An arginine in one target loop faces two acidic side chains of the starting antibody, one from each chain. The target is an FHA domain-containing protein from Mycobacterium kubicae, and the binder is an antibody Fv. All structures and outcomes here are computed, with no binding measurements behind them.

Target: MRSRVRATVGRSSTNDIVLDDGLVSRVHAILVSTSAGVEIRDINSRNGTFVNGSRVGRALLRNGDIVTIGNTAFAVSGTELVPYRSRPAGCAPVSWRRPAW

Starting binder: VH: QVQLQQSGPGLVKPSQTLSLTCGISGDSLSSSGSVLNWLRQSPSRGLEWLGRTLLFSKVFNDYAVSMKSRITINPDTSRNQFSLQLNSVTPEDTAVYYCARFFEGSTKGGPGGGGVWGRGTLVTVSS VL: QSVLTQPPSASGTPGQRVTISCSGSSSNIGSSTVNWYQQVPGKPPKLLIYYSNKRPSGVSDRFSGSKSGTSASLAISGLQSEDEADYYCEAIDPYSEDYVFGGGTKLTVL

Numbering runs sequentially along each chain. H: and L: mark the binder's heavy and light chains; unprefixed residues belong to the target. The arginine is Arg26, paired with H:Asp62 and L:Glu97. Each mutant is built from and compared with the current lead, initially the starting binder.

Problem: What do H:threonine 107 to serine and L:proline 94 to alanine do to binding?

Solution: Predicted binding strengthens, and both substitutions carry forward. In CDR-H3, H:Ser107 rests against Val56, where threonine only grazed Gly57. L:Ala94 keeps proline's contact with Arg46. H:Val35 gains packing on Ile43, while H:Glu104 loses its bonds to Arg41 and Arg58. Neither substitution can be credited alone.

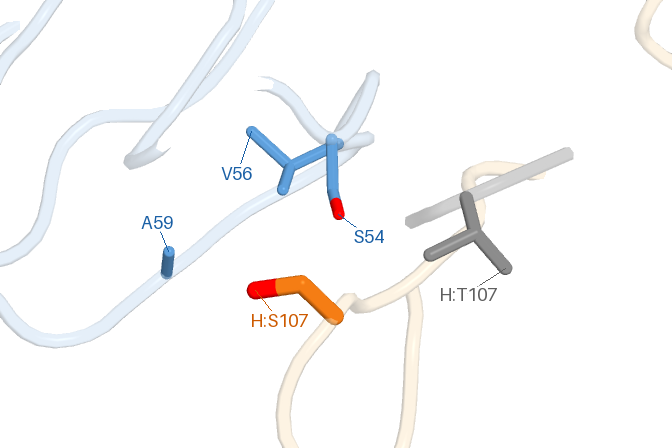
H:threonine 107 to serine near Ser54, Val56 and Ala59, with the old side chain gray, the new orange and target residues blue. The close-ups each come from a single predicted structure, whose polar contacts are dashed; some don't hold up in repeat predictions, and the text doesn't count them.

Problem: With H:serine 57 to proline, H:phenylalanine 102 to arginine, H:serine 107 to threonine and L:isoleucine 92 to leucine, is binding tighter or looser?

Solution: Far looser, by prediction, with no reliable placement on the target. H:Ser107 and L:Ile92 had packed on Val56 and Arg46; the other two made only faint contact. Proline may strain CDR-H2, and arginine may suit this arginine-rich surface poorly.

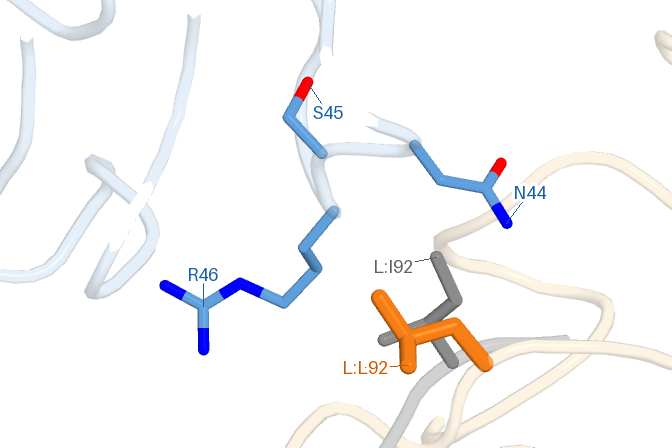
L:isoleucine 92 to leucine near Asn44, Ser45 and Arg46.

Problem: What affinity change is expected from H:phenylalanine 103 to leucine and H:proline 111 to aspartate?

Solution: A decrease. These CDR-H3 residues only brushed Asn44 and Arg58, and their replacements make no lasting contact. Neighbors gain contacts with Arg41 and Asp42, so the contacts leave the decline unexplained.

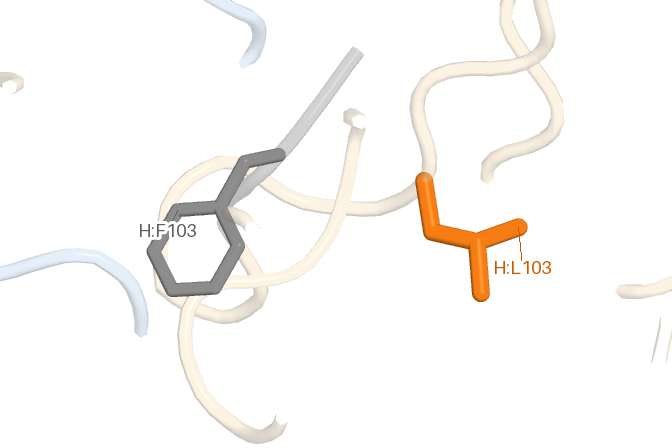
H:phenylalanine 103 to leucine, with no target residue near enough to draw.

Problem: Are L:serine 31 to tyrosine and L:tyrosine 51 to glutamate harmful or helpful?

Solution: Very harmful, apparently: no dependable complex is predicted. L:Tyr51 in CDR-L2 had lain against Arg55 and hydrogen-bonded to the Val56 backbone. Glutamate offers complementary charge but lacks the ring's broad face, while L:Tyr31 may crowd Arg46 and Asn47.

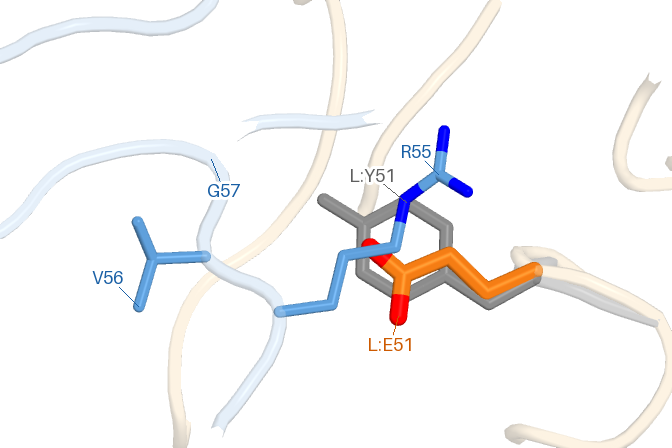
L:tyrosine 51 to glutamate near Arg55, Val56 and Gly57.

Problem: How do H:arginine 52 to phenylalanine and L:tyrosine 51 to alanine affect binding?

Solution: Predicted binding becomes much weaker, and the pose is uncertain. Alanine removes the ring that covered Arg55, while phenylalanine replaces a charged group on the fringe of Val27, Ile43 and Asn44. Either could be responsible.

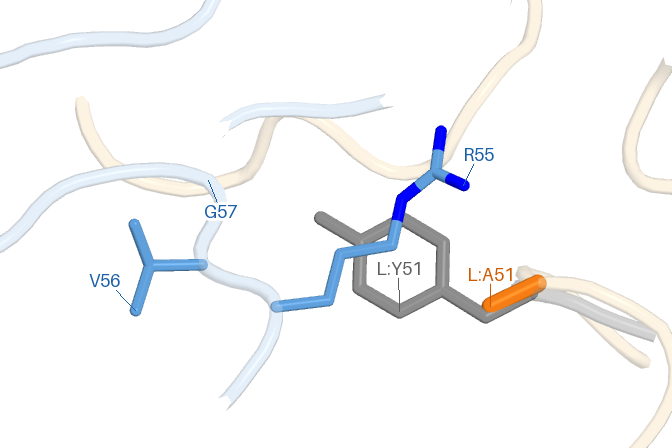
L:tyrosine 51 to alanine near Arg55, Val56 and Gly57.

Problem: Do H:serine 32 to threonine and L:glutamate 97 to isoleucine tighten or loosen binding?

Solution: They are predicted to loosen it greatly, leaving no trustworthy pose. H:Ser32 had bonded to Arg41 through its backbone, which threonine could also do. Isoleucine cannot replace the salt bridges from L:Glu97 to Arg11 and Arg26, making it the likelier cause.

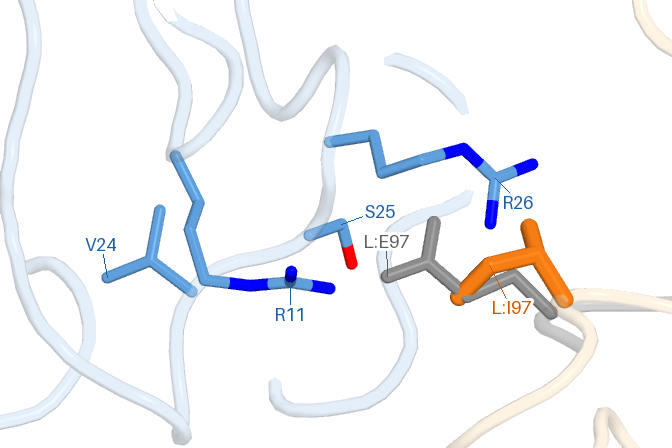
L:glutamate 97 to isoleucine near Arg11, Ser25 and Arg26.

Problem: What is the expected affinity change for H:phenylalanine 56 to tryptophan with H:glycine 105 to alanine?

Solution: A large decrease, without a credible docking. H:Phe56 in CDR-H2 had nestled against Val5, Thr8, Ile30 and Ile43, where tryptophan may be too bulky. Alanine may also disturb the backbone bond between H:Gly105 and Gly57.

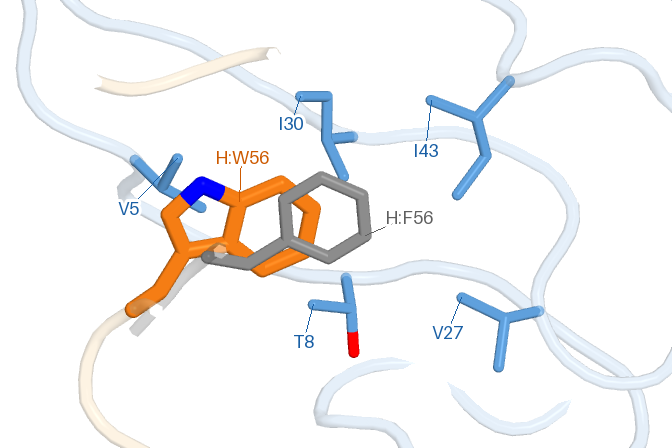
H:phenylalanine 56 to tryptophan near Val5, Thr8, Ile30 and Ile43.

Problem: Do H:serine 57 to threonine, H:phenylalanine 60 to histidine, H:lysine 108 to arginine and L:threonine 33 to aspartate harm or help?

Solution: They help greatly in the prediction, and this mutant becomes the current lead. H:Thr57 turns a faint contact into a hydrogen bond with Asp16. H:His60 keeps ring packing and adds a bond to Thr14. Where lysine held nothing steadily, H:Arg108 reaches Asp65 and the Leu60 backbone, despite nearby Arg62. L:Asp33 converts packing on Arg55 into a salt bridge. The pose shifts, letting H:Arg52 bond to the Val27 and Ile43 backbones. The added polar pairings plausibly share the credit.

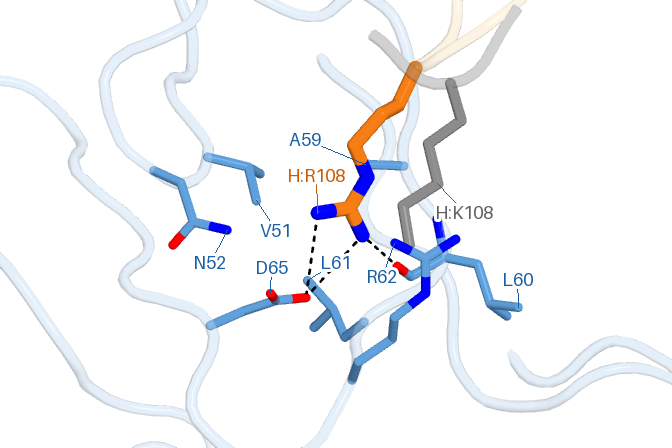
H:lysine 108 to arginine near Ala59, Leu60, Arg62 and Asp65.

Problem: What happens to binding with H:valine 35 to isoleucine and H:serine 106 to glutamate?

Solution: It weakens sharply in the model. Both positions keep their contacts, with Ile43 and the Gly57 backbone respectively, but H:Arg52 loses both bonds to the target backbone. The larger isoleucine may displace this neighboring part of the interface.

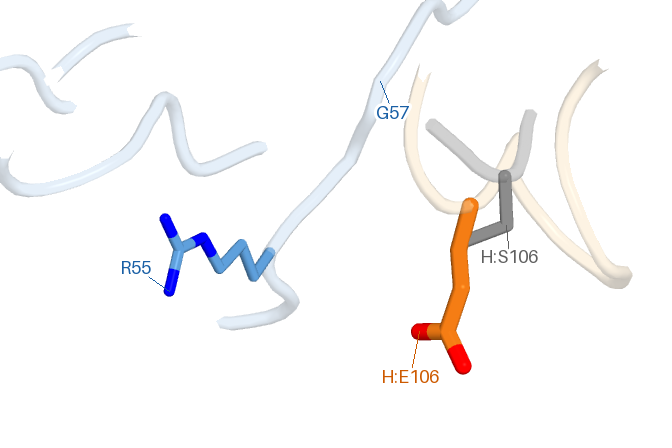
H:serine 106 to glutamate near Arg55 and Gly57.

Problem: With H:valine 35 to isoleucine, H:phenylalanine 56 to leucine, H:arginine 108 to proline and L:aspartate 93 to glutamate, is binding tighter or looser?

Solution: Much looser, as computed. Leucine keeps Thr8 and Ile30 but misses Arg6, Ala7 and Val32, which phenylalanine covered. Proline gives up the Asp65 salt bridge, and L:Glu93 remains marginal to Arg46. H:Ile35 still meets Ile43, again accompanied by the loss of H:Arg52's bonds.

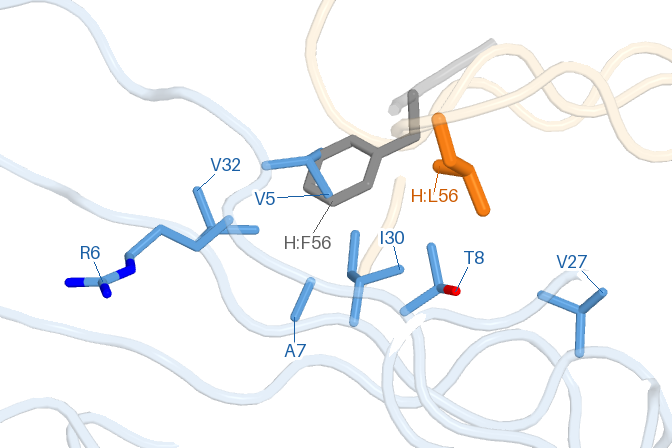
H:phenylalanine 56 to leucine near Arg6, Thr8, Ile30 and Val32.

Problem: What affinity change is expected from H:glycine 33 to aspartate, H:threonine 57 to serine, H:histidine 60 to phenylalanine and L:alanine 94 to proline?

Solution: A steep decrease. H:Asp33 gains salt bridges with Arg6 and Arg41, and L:Pro94 adds a backbone bond to Arg46. However, the CDR-H2 reversions lose the hydrogen bonds to Asp16 and Thr14, along with some packing, which may outweigh those gains.

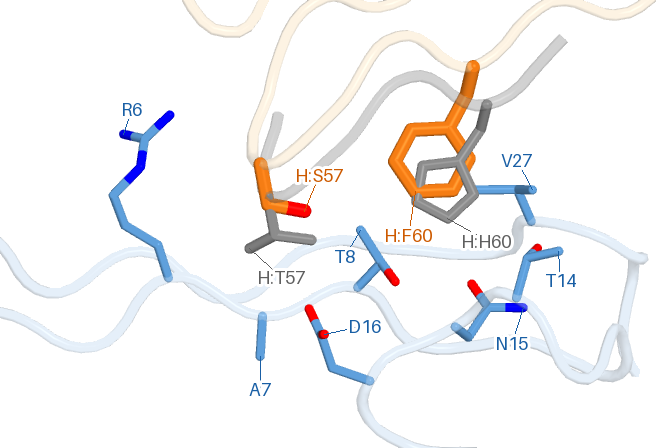
H:histidine 60 to phenylalanine and H:threonine 57 to serine near Thr8, Thr14 and Asp16.

Problem: Are H:serine 31 to aspartate, H:phenylalanine 102 to glutamate, L:glutamate 97 to arginine and L:tyrosine 99 to glycine harmful or helpful?

Solution: Severely harmful, it seems, with no convincing pose predicted. L:Arg97 would put positive charge beside Arg11 and Arg26, probably replacing attraction with repulsion. Glycine lacks the hydroxyl that bonded to the Asn44 backbone. The heavy-chain positions had scarcely met the target.

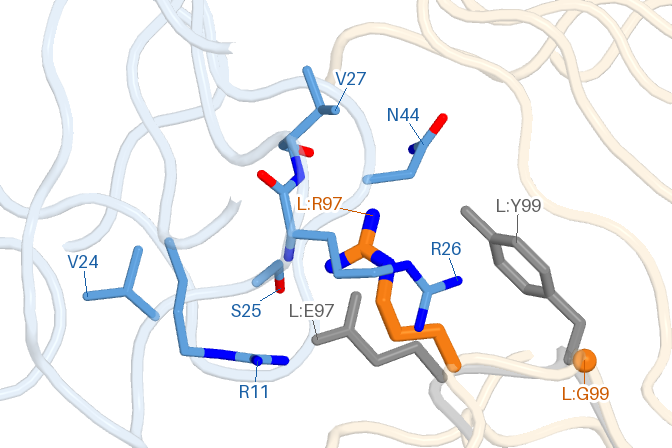
L:glutamate 97 to arginine and L:tyrosine 99 to glycine near Arg11, Arg26 and Asn44.

Problem: What do H:phenylalanine 102 to isoleucine, L:serine 32 to glycine, L:tyrosine 51 to lysine and L:tyrosine 99 to isoleucine do to binding?

Solution: Predicted binding becomes far weaker. L:Lys51 leaves Arg55, perhaps repelled, and L:Ile99 loses the bond to Asn44. The other two surrender light contacts with Asn44 and Arg46, and H:Arg52's bonds disappear.

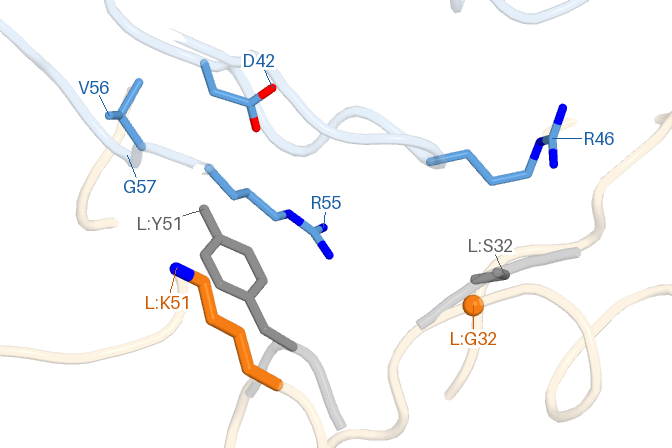
L:tyrosine 51 to lysine and L:serine 32 to glycine near Arg46, Arg55 and Val56.

Problem: Is the mutant with H:phenylalanine 56 to valine and H:glutamate 104 to glutamine a tighter or looser binder?

Solution: A much looser one, by prediction. Small valine reaches only Arg6 and Thr8, abandoning hydrophobic Ile30 and Val32. Neutral glutamine trades the Arg58 salt bridge for hydrogen bonds to Arg58 and the Asp42 backbone. Both changes could contribute.

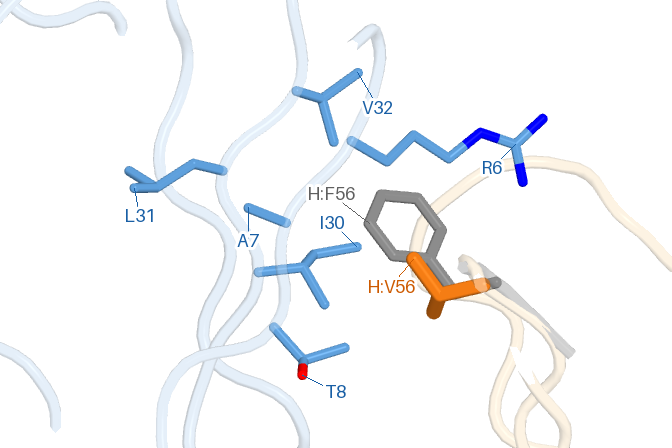
H:phenylalanine 56 to valine near Arg6, Thr8, Ile30 and Val32.

Problem: How is affinity expected to change with H:phenylalanine 56 to glutamine and H:glycine 105 to leucine?

Solution: It falls a long way, and the model finds no settled arrangement. Polar glutamine probably suits the patch around Ile30 poorly, and leucine adds bulk where glycine skimmed Gly57 and Arg58.

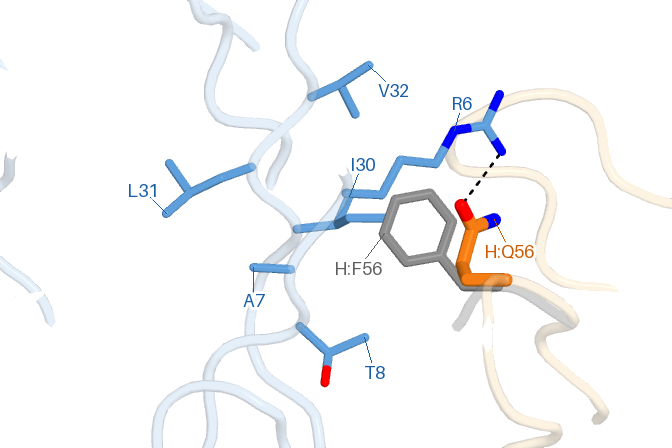
H:phenylalanine 56 to glutamine near Thr8, Ile30 and Val32.

Problem: Are H:serine 106 to glutamate and L:serine 96 to asparagine harmful or helpful?

Solution: Neither, apparently; predicted binding is about the same, and the current lead stays. H:Glu106 adds a backbone bond with Arg58 to that with Gly57, and L:Asn96 keeps the backbone bond to Arg26. This points further toward H:Ile35 as the earlier liability.

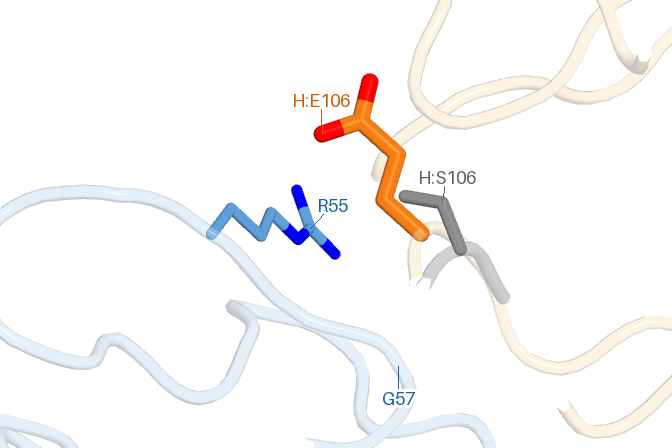
H:serine 106 to glutamate near Arg55 and Gly57.

Problem: How do H:phenylalanine 103 to leucine and H:arginine 108 to glutamine affect binding?

Solution: Modelled binding weakens greatly. Leucine loses a backbone bond to Asn44, and shorter, uncharged glutamine releases Ala59, Leu60 and Asp65. The H:Glu104 salt bridge with Arg58 also goes, suggesting a rearranged CDR-H3.

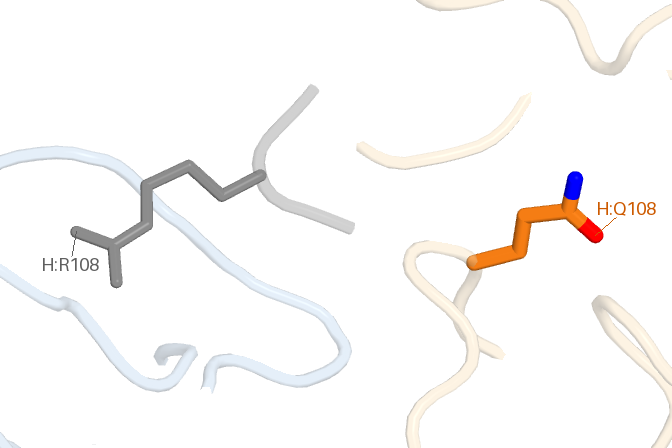
H:arginine 108 to glutamine, with no target residue near enough to draw.

Problem: Do H:serine 106 to glutamate and L:tyrosine 99 to histidine give tighter or looser binding?

Solution: Tighter, by prediction, and both are kept. H:Glu106 again bonds to the Gly57 and Arg58 backbones. L:His99 loses tyrosine's bond to Asn44, but H:Phe102 now packs there, and H:Arg108 adds a backbone bond with Leu60. Histidine may let CDR-H3 settle closer, though it is never tested alone.

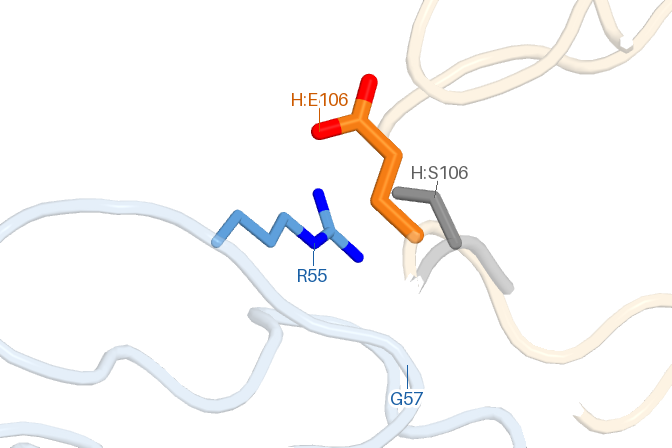
H:serine 106 to glutamate near Arg55 and Gly57.

This mutant is the best overall, with a confidently modelled interface and far stronger predicted binding than the starting binder.

Final binder: VH: QVQLQQSGPGLVKPSQTLSLTCGISGDSLSSSGSVLNWLRQSPSRGLEWLGRTLLFTKVHNDYAVSMKSRITINPDTSRNQFSLQLNSVTPEDTAVYYCARFFEGESRGGPGGGGVWGRGTLVTVSS VL: QSVLTQPPSASGTPGQRVTISCSGSSSNIGSSDVNWYQQVPGKPPKLLIYYSNKRPSGVSDRFSGSKSGTSASLAISGLQSEDEADYYCEAIDAYSEDHVFGGGTKLTVL

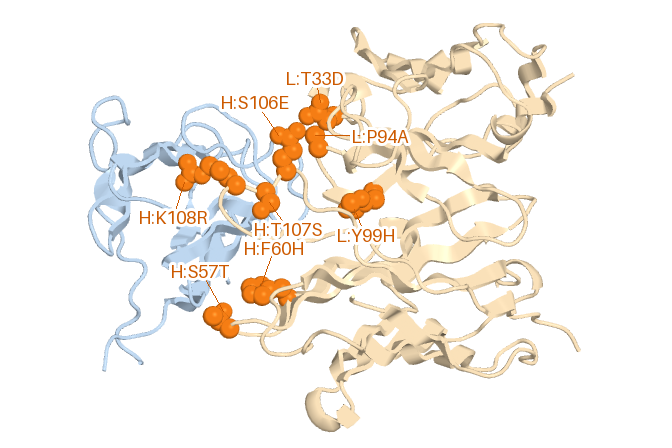
The final complex, with the target pale blue, the binder pale orange and side chains that differ from the start as orange spheres.

The predictions favor acids placed against this target's arginines: L:Glu97 at Arg11 and Arg26, H:Asp62 at Arg26, L:Asp33 at Arg55 and H:Glu104 at Arg58. They also favor phenylalanine at H:56 over Thr8, Ile30 and Val32, and tyrosine at L:51 against Arg55. H:Thr57 and H:His60 combine polarity with packing, H:Arg52 bonds to the target backbone, and long, positive H:Arg108 reaches Asp65.

Although substitutions are always tested in groups, the predictions argue against extra bulk at H:35 or H:105, positive charge at L:51 or L:97, and replacing H:Phe56, H:Phe103 or L:Tyr51. New salt bridges do not guarantee a predicted gain when existing packing and hydrogen bonds are lost.